Mutating a nanobody against a 6-phosphogluconate dehydrogenase domain

A site that mixes exposed hydrocarbon with charged side chains and backbone polar groups poses a chemical problem: a binder has to cover the nonpolar surface without leaving the polar groups stripped of water and unpaired. The site studied here, formed from helices, strands and loops, belonged to a 6-phosphogluconate dehydrogenase NADP-binding domain-containing protein from a Deltaproteobacteria bacterium. Nothing was measured in a laboratory; all structures were computed, and each effect was judged from the predicted interface.

Target sequence: MGEPVGIVGVGLLGSAVAGVLRDAGHPLVVHDVVAEKVSALAERGARAARSAAEVARNARVVFTVLPTLESVEDAIAGVDGVLAGATAQTVILPPCGWSRPRAPVAPPCSTLR

Starting nanobody (VHH) sequence: QVQLQESGGGLVQPGGSLRLSCAASGSISSNDLAGWYRQAPGKQREPVAISFNEGNAMYAEPVKGRFTISRDNAQNKVYLQMNSLKPEDTAVYYCWLITAALRTRSWGQGTQVTVSS

Backbone model:
Amino acid sequence: MGEPVGIVGVGLLGSAVAGVLRDAGHPLVVHDVVAEKVSALAERGARAARSAAEVARNARVVFTVLPTLESVEDAIAGVDGVLAGATAQTVILPPCGWSRPRAPVAPPCSTLR
Amino acid sequence: QVQLQESGGGLVQPGGSLRLSCAASGSISSNDLAGWYRQAPGKQREPVAISFNEGNAMYAEPVKGRFTISRDNAQNKVYLQMNSLKPEDTAVYYCWLITAALRTRSWGQGTQVTVSS
Repeated sequence: MGEPVGIVGVGLLGSAVAGVLRDAGHPLVVHDVVAEKVSALAERGARAARSAAEVARNARVVFTVLPTLESVEDAIAGVDGVLAGATAQTVILPPCGWSRPRAPVAPPCSTLR
Repeated sequence: QVQLQESGGGLVQPGGSLRLSCAASGSISSNDLAGWYRQAPGKQREPVAISFNEGNAMYAEPVKGRFTISRDNAQNKVYLQMNSLKPEDTAVYYCWLITAALRTRSWGQGTQVTVSS
């Protein structure tokens, strides 16, 4: 079982990232401002967090999978954002492949351990 | 405490290019976050770009495809390459850095970019 991984933003892309990480054996801690998206993943075994800060308190590696730069910035440095729960060991990542086109044979995101 | 200083701003015609540089007083590691904000006259600061690590970046929609954030961790520098500049890009540009050790965001003093014919 891999270490827990945090995901802030579980829309279409964030849910796909969650699936890849879960299949690789990582427990998930997830948050989204839309409670229904979190509940759907919680029914599949993810831990629901009430804030991005709670995600960061429960996972060292935190993906921010949100559609706009403004929403990513707010999720990191806003009220109850990732920084409010982070430690010196916290690593904040976009999904792999956000800025690079890849061949269609590989998923846009790879697993992290 | 990390200190940041921007440079490379100036006056440029529409369609021109500028490369902004941000020098950090301390080391930048691959897991540090760096970015750029801008503030146009009479407007609130807005995010421009975030660099998560080498090769991974996210951009505000108005600059996507025209601006590129990069960094040179060996030289403790962050860059913003700005191509196809437009008058609406006129602003003071601020770099910022979040280091794992500090858990807080440090800001630079800003550099003026003016795009005018």

Residues were numbered sequentially along each chain, not by an antibody scheme. In the starting model, the binder's CDR1 residue Leu33 lay against target Ile76 and Ile92. Its CDR2 residues Ile50, Phe52, Asn56 and Met58 covered the target around Leu69 and from Ile92 to Pro94, while framework Pro47 met target Leu69 and Glu70. In CDR3, Ile98 touched target Leu83, and Arg103 hydrogen-bonded to the backbone of target Ala86. Target Glu73 formed a hydrogen bond with binder Tyr37 and a salt bridge with binder Arg105.

The CDR2 mutant M58E was predicted to bind more tightly than the starting design and became the best design so far. Methionine had rested on target Thr68, Leu69 and Val72, whereas glutamate lay against target Pro94. Binder Arg103 also lost contact with target Thr87. Glutamate may have set its methylene groups against the proline ring while keeping its charge in water, although the contacts alone did not explain the gain.

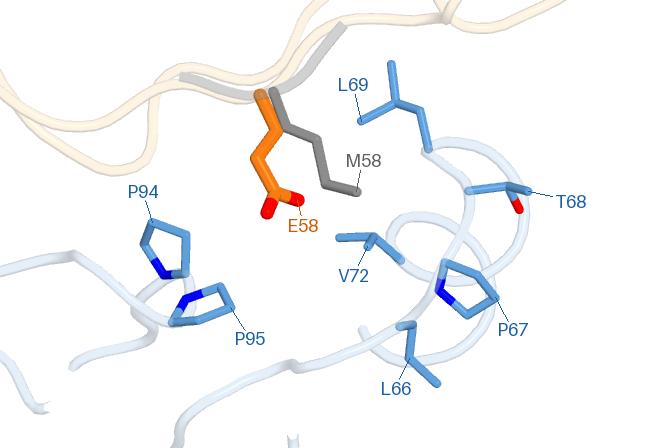
M58E near target Leu69, Val72 and Pro94, with the old side chain in gray, the new one in orange and target residues in blue. Throughout, dashed lines are the polar contacts of just the one model drawn; the description keeps to bonds found in a majority of the models.

R103F, in CDR3, was predicted to bind far more weakly than the M58E design. Arginine had packed against target Ala86 and hydrogen-bonded to its backbone, but the mutant could not be placed reliably on the target. A phenyl ring has no hydrogen-bond donor, which probably made it a poor partner for this loop.

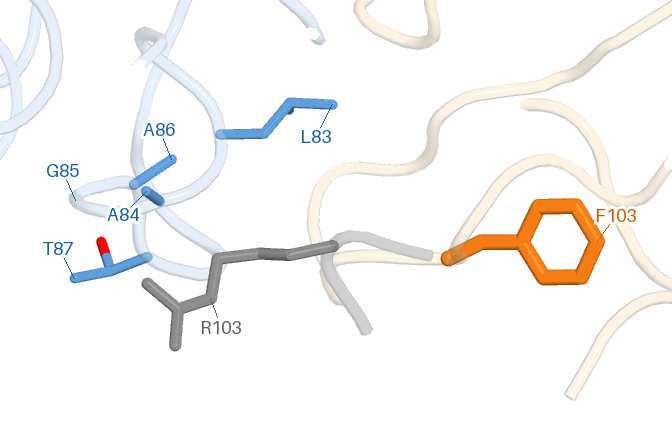
R103F beside the target segment from Leu83 to Thr87.

The CDR2 mutation N53V weakened predicted binding and was dropped. Asparagine had only grazed target Leu93 and Trp98, and valine grazed Leu93 alone. Such marginal contacts offered little explanation, though a β-branched residue may have suited the binder's loop less well.

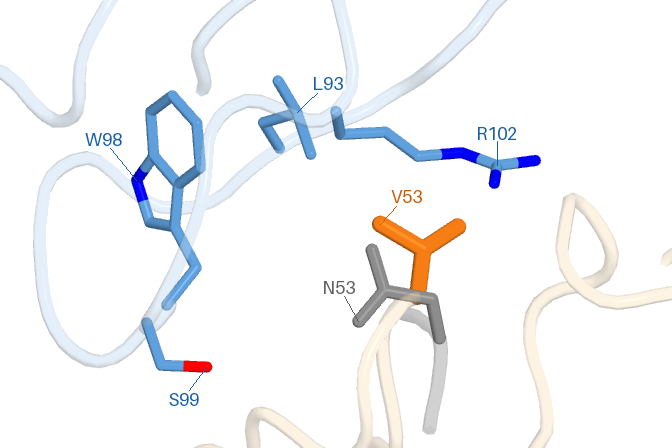
N53V with target Leu93, Trp98, Ser99 and Arg102.

With N31D in CDR1, the nanobody was predicted to bind more weakly. Asparagine had been in faint contact with target Val91 and Arg102, and aspartate formed a salt bridge to that arginine. Binder Phe52 and Asn56 gained contacts with target Val72 and Trp98, respectively, while binder Pro47 lost one with target Glu73. The new ion pair may not have repaid the cost of drawing its charges out of water.

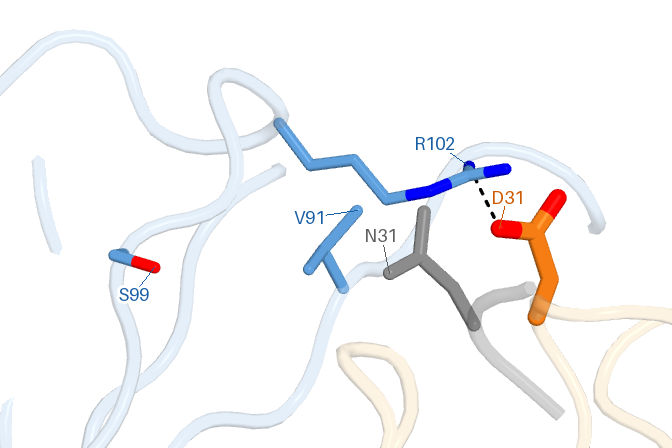
N31D with target Val91, Ser99 and Arg102.

R103P caused a large loss of predicted affinity. Where arginine had bonded to the backbone of target Ala86, proline left no dependable model of the complex. Proline cannot donate that hydrogen bond, and its ring may also have distorted CDR3.

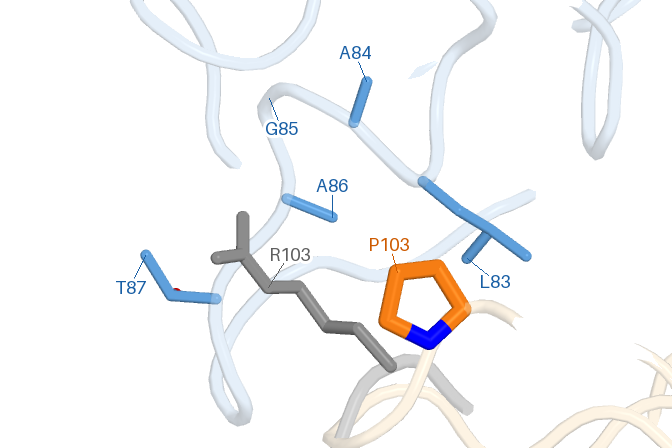
R103P near target Leu83, Ala86 and Thr87.

The Y59M mutant, altered at the end of CDR2, was predicted to bind far more weakly. Both tyrosine and methionine only brushed target Leu69, so the effect was probably indirect. Binder Glu58 moved from target Pro94 to Leu69, and binder Pro47 parted from target Glu73, although binder Ile50 and Phe52 both reached target Val72. The tyrosine may have helped hold the neighboring binder residues in position.

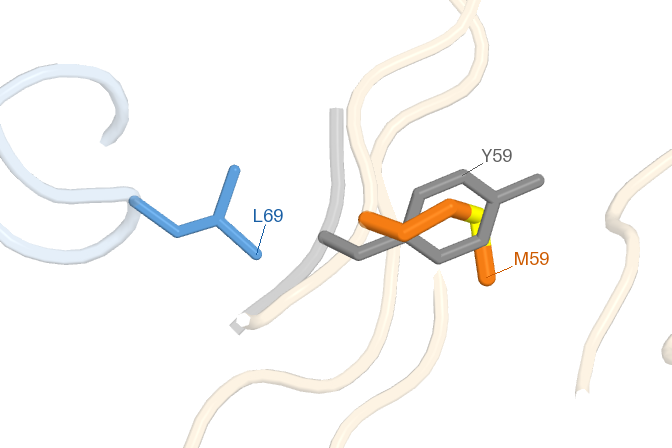
Y59M beside target Leu69.

Predicted binding fell sharply with L33D in CDR1. Leucine had sat against target Ile76 and Ile92, and the aspartate mutant had no well-defined binding mode. These hydrocarbon side chains offer a carboxylate nothing to replace its water, the likely reason for the loss.

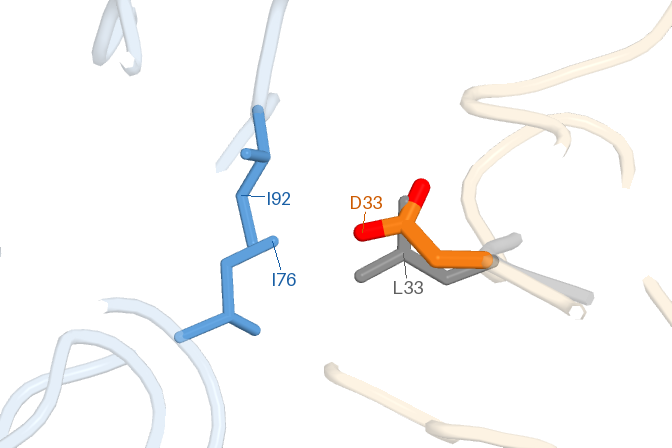
L33D with target Ile76 and Ile92.

I50K, in CDR2, was also predicted to bind much more weakly. Isoleucine had packed against Leu69 on a target helix, whereas the mutant's placement was uncertain. Although target Glu73 lay nearby, lysine presumably brought its charge into surroundings too nonpolar or confined for it.

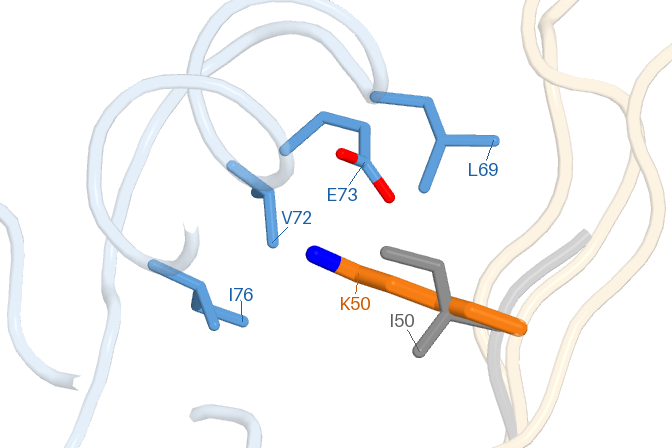
I50K, overlaid on the earlier design's pose, with target Leu69, Val72, Glu73 and Ile76.

At the same position, I50L greatly weakened predicted binding. Leucine kept the contact with target Leu69 and added Val72 and Glu73. Elsewhere, binder Trp96 replaced Pro47 against target Glu73, and binder Arg103 replaced Ile98 against target Leu83. Moving a single methyl branch apparently rearranged packing across the interface, at a cost that the added local contacts did not offset.

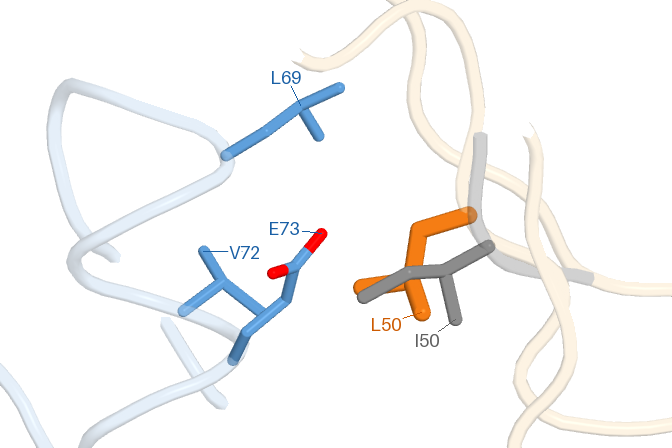
I50L with target Leu69, Val72 and Glu73.

R103Y was predicted to bind far more weakly, leaving the M58E design as the best so far. No trustworthy complex was obtained once the arginine facing target Ala86 was replaced. Tyrosine can donate a hydrogen bond, so this result, with those for phenylalanine and proline, suggested that arginine's reach, flexibility or charge also mattered.

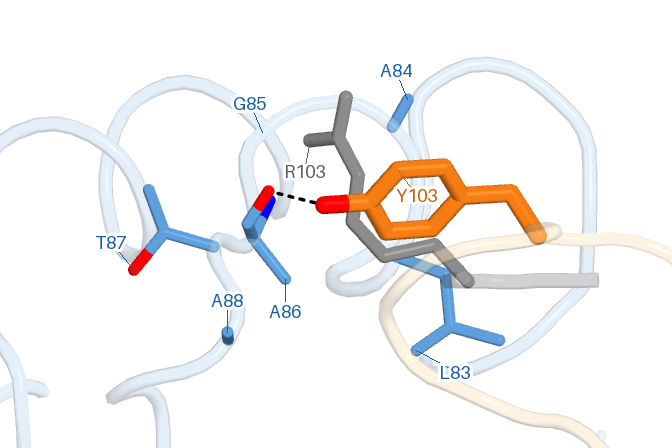
R103Y beside the target segment from Leu83 to Ala88.

The CDR2 mutation G55F tightened predicted binding and was carried forward with M58E. Glycine had made no consistent contact, whereas phenylalanine reached Thr111 near the target's C terminus. The ring probably covered additional surface at the edge of the site, and no existing contact was lost.

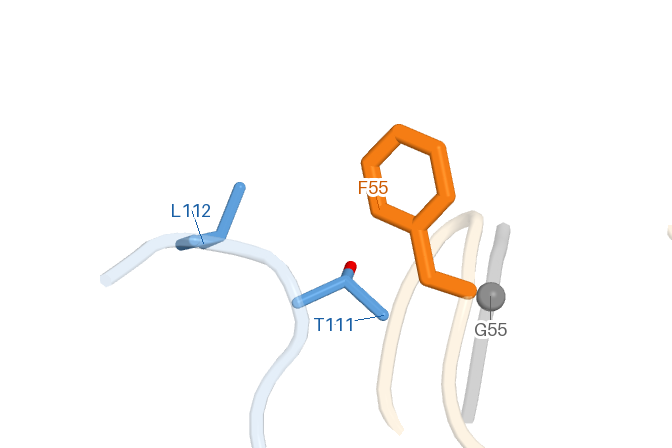
G55F with target Thr111 and Leu112.

F52L, also in CDR2, was predicted to bind more weakly than this double mutant. Phenylalanine had spanned target Ile92, Leu93 and Pro94, but leucine retained only Pro94, and the nanobody shifted. Binder Asn53 gained a hydrogen bond to the backbone of target Ile92, and binder Phe55 and Trp96 met target Pro101 and Glu73, respectively. However, binder Ile98 left target Leu83, and binder Arg103 lost its bond to target Ala86. The broad ring therefore seemed to help seat the whole nanobody.

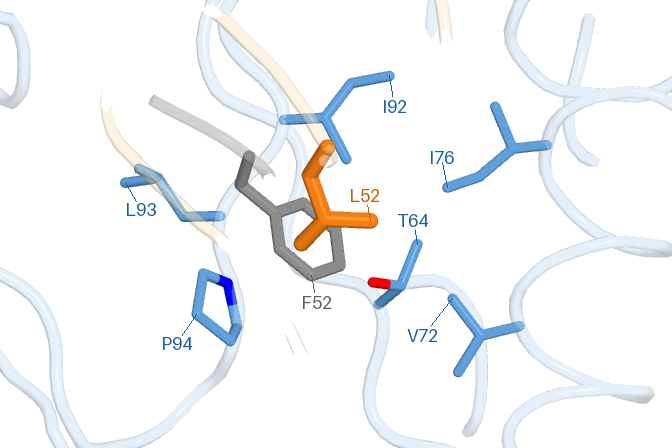
F52L with target Val72, Ile92, Leu93 and Pro94.

Shortening the acidic side chain with E58D made predicted binding much weaker. Glutamate had lain against target Pro94, while aspartate contacted target Leu69 instead. Because the charge was unchanged, length was the likely cause, with the shorter residue perhaps holding its carboxylate too close to nonpolar surface.

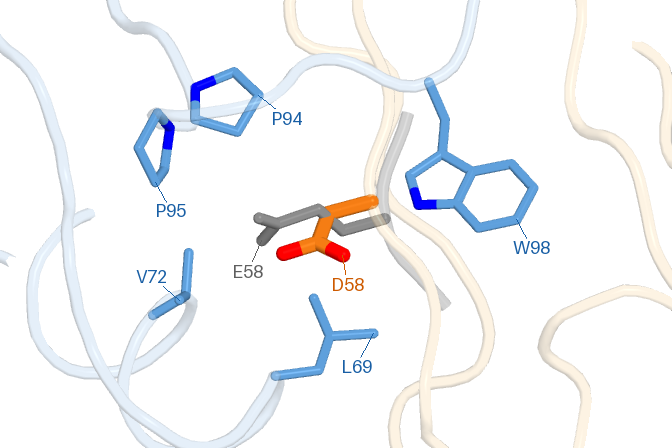
E58D with target Leu69, Val72, Pro94 and Trp98.

The CDR3 mutant A100L was predicted to bind more tightly, and its mutation joined M58E and G55F in the best design so far. Alanine had packed against target Ala88, whereas leucine lightly touched target Leu83, Ala86, Thr87, Ala88, Thr90 and Ile92. Binder Asn56 and Arg103 gained contacts with target Gly97 and Leu83, respectively, and binder Leu33 lost target Ile76. The benefit may have come from loose coverage of this largely nonpolar patch or from the adjustments around it.

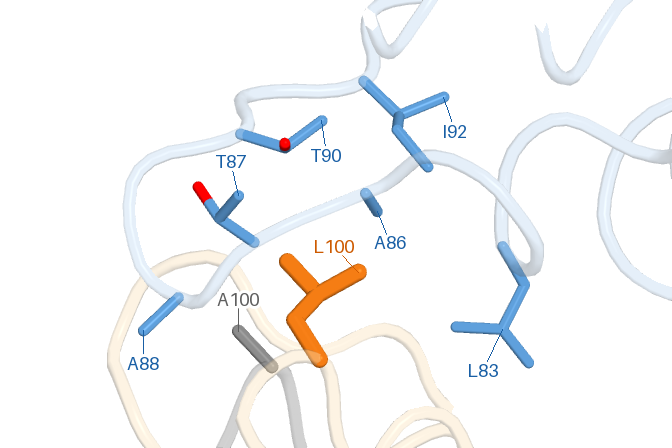
A100L among target Leu83, Ala86, Ala88, Thr90 and Ile92.

Relative to that triple mutant, E58V lowered predicted affinity. Valine kept glutamate's contact with target Pro94 and added Leu69, while binder Asn56 lost target Gly97. Touching Pro94 was thus apparently not sufficient. Methionine, aspartate and valine had all contacted target Leu69 and fared worse than glutamate, suggesting a preference for a long polar side chain directed away from that helix.

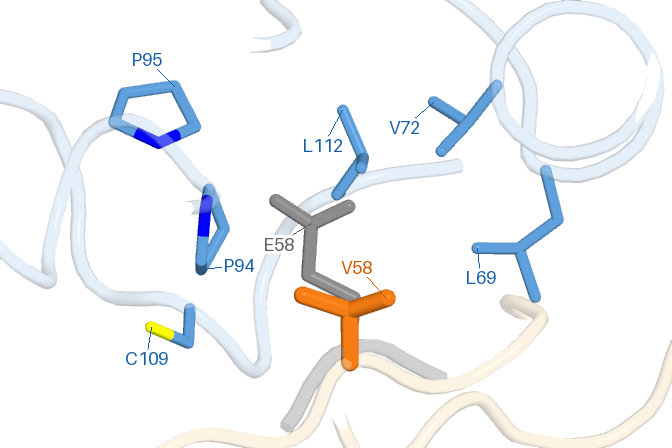
E58V with target Leu69, Val72, Pro94 and Pro95.

When I50L was made again, now alongside G55F and A100L, predicted binding was essentially unchanged, and isoleucine was retained. In this background isoleucine contacted target Leu69, Val72 and Glu73, and leucine only Leu69, reversing the earlier pattern. The contacts did not explain why the large penalty had disappeared, but the mutation's effect evidently depended on the rest of the binder.

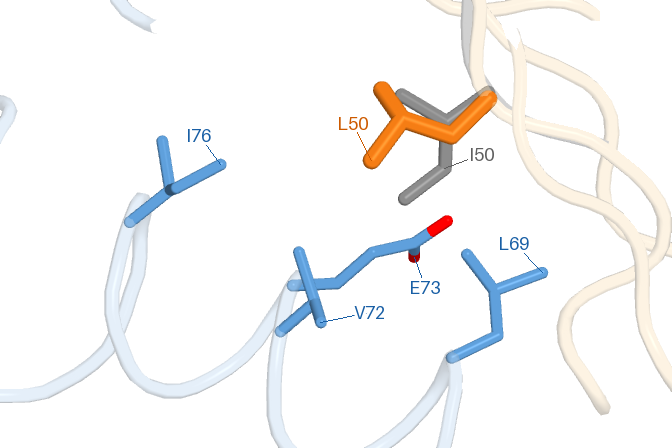
I50L with target Leu69, Val72, Glu73 and Ile76.

F52R was predicted to bind far more weakly and was not kept. Phenylalanine had covered target Val72, Ile92, Leu93 and Pro94. Arginine kept Leu93 and Pro94 and formed hydrogen bonds to target Thr64 and the Leu93 backbone, while binder Asn56 moved from target Gly97 to Trp98. Like leucine at this position, it gave up target Ile92, and the new bonds probably could not compensate for lost aromatic packing and a partly buried charge.

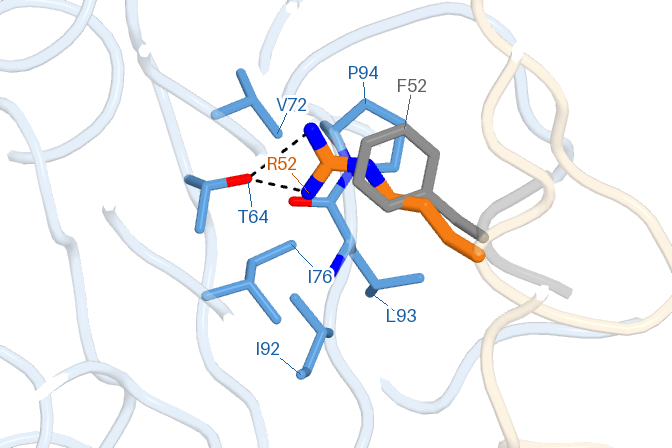
F52R with target Thr64, Val72, Ile92, Leu93 and Pro94.

The best design overall combined M58E, G55F and A100L. It was predicted to bind far more tightly than the starting nanobody, and its interface was modelled with confidence.

Final sequence: QVQLQESGGGLVQPGGSLRLSCAASGSISSNDLAGWYRQAPGKQREPVAISFNEFNAEYAEPVKGRFTISRDNAQNKVYLQMNSLKPEDTAVYYCWLITLALRTRSWGQGTQVTVSS

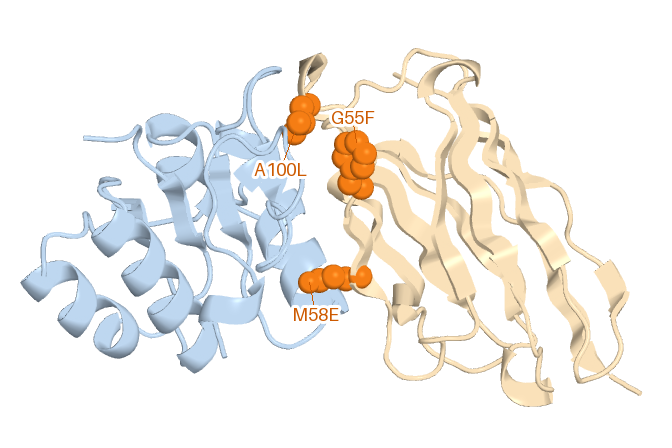
The whole final complex, with the target in pale blue, the binder in pale orange and the side chains introduced by M58E, G55F and A100L as orange spheres.

Taken together, the predictions favored a binder with a nonpolar center: Leu33 against target Ile92, an aliphatic residue such as Ile50 against the target helix bearing Leu69, and the aromatic Phe52 across target Val72 and Ile92 to Pro94. Beside this center they favored long polar side chains, with binder Arg103 bonding to the backbone of target Ala86 and binder Glu58 lying on target Pro94. Binder Tyr37 and Arg105 remained paired with target Glu73, though neither was tested by mutation. Larger hydrophobic residues were preferred at binder positions 55 and 100, without fixed partners, since Phe55 ended up against target Arg100 and Arg102 instead of Thr111.

The predictions disfavored introducing charge at binder positions 33, 50 and 52, shrinking Phe52, shortening Glu58 and replacing Arg103. They also favored keeping binder Asn31, Asn53 and Tyr59 over the substitutes tried, although these residues scarcely met the target. An added salt bridge or hydrogen bond was not in itself a sign of tighter predicted binding.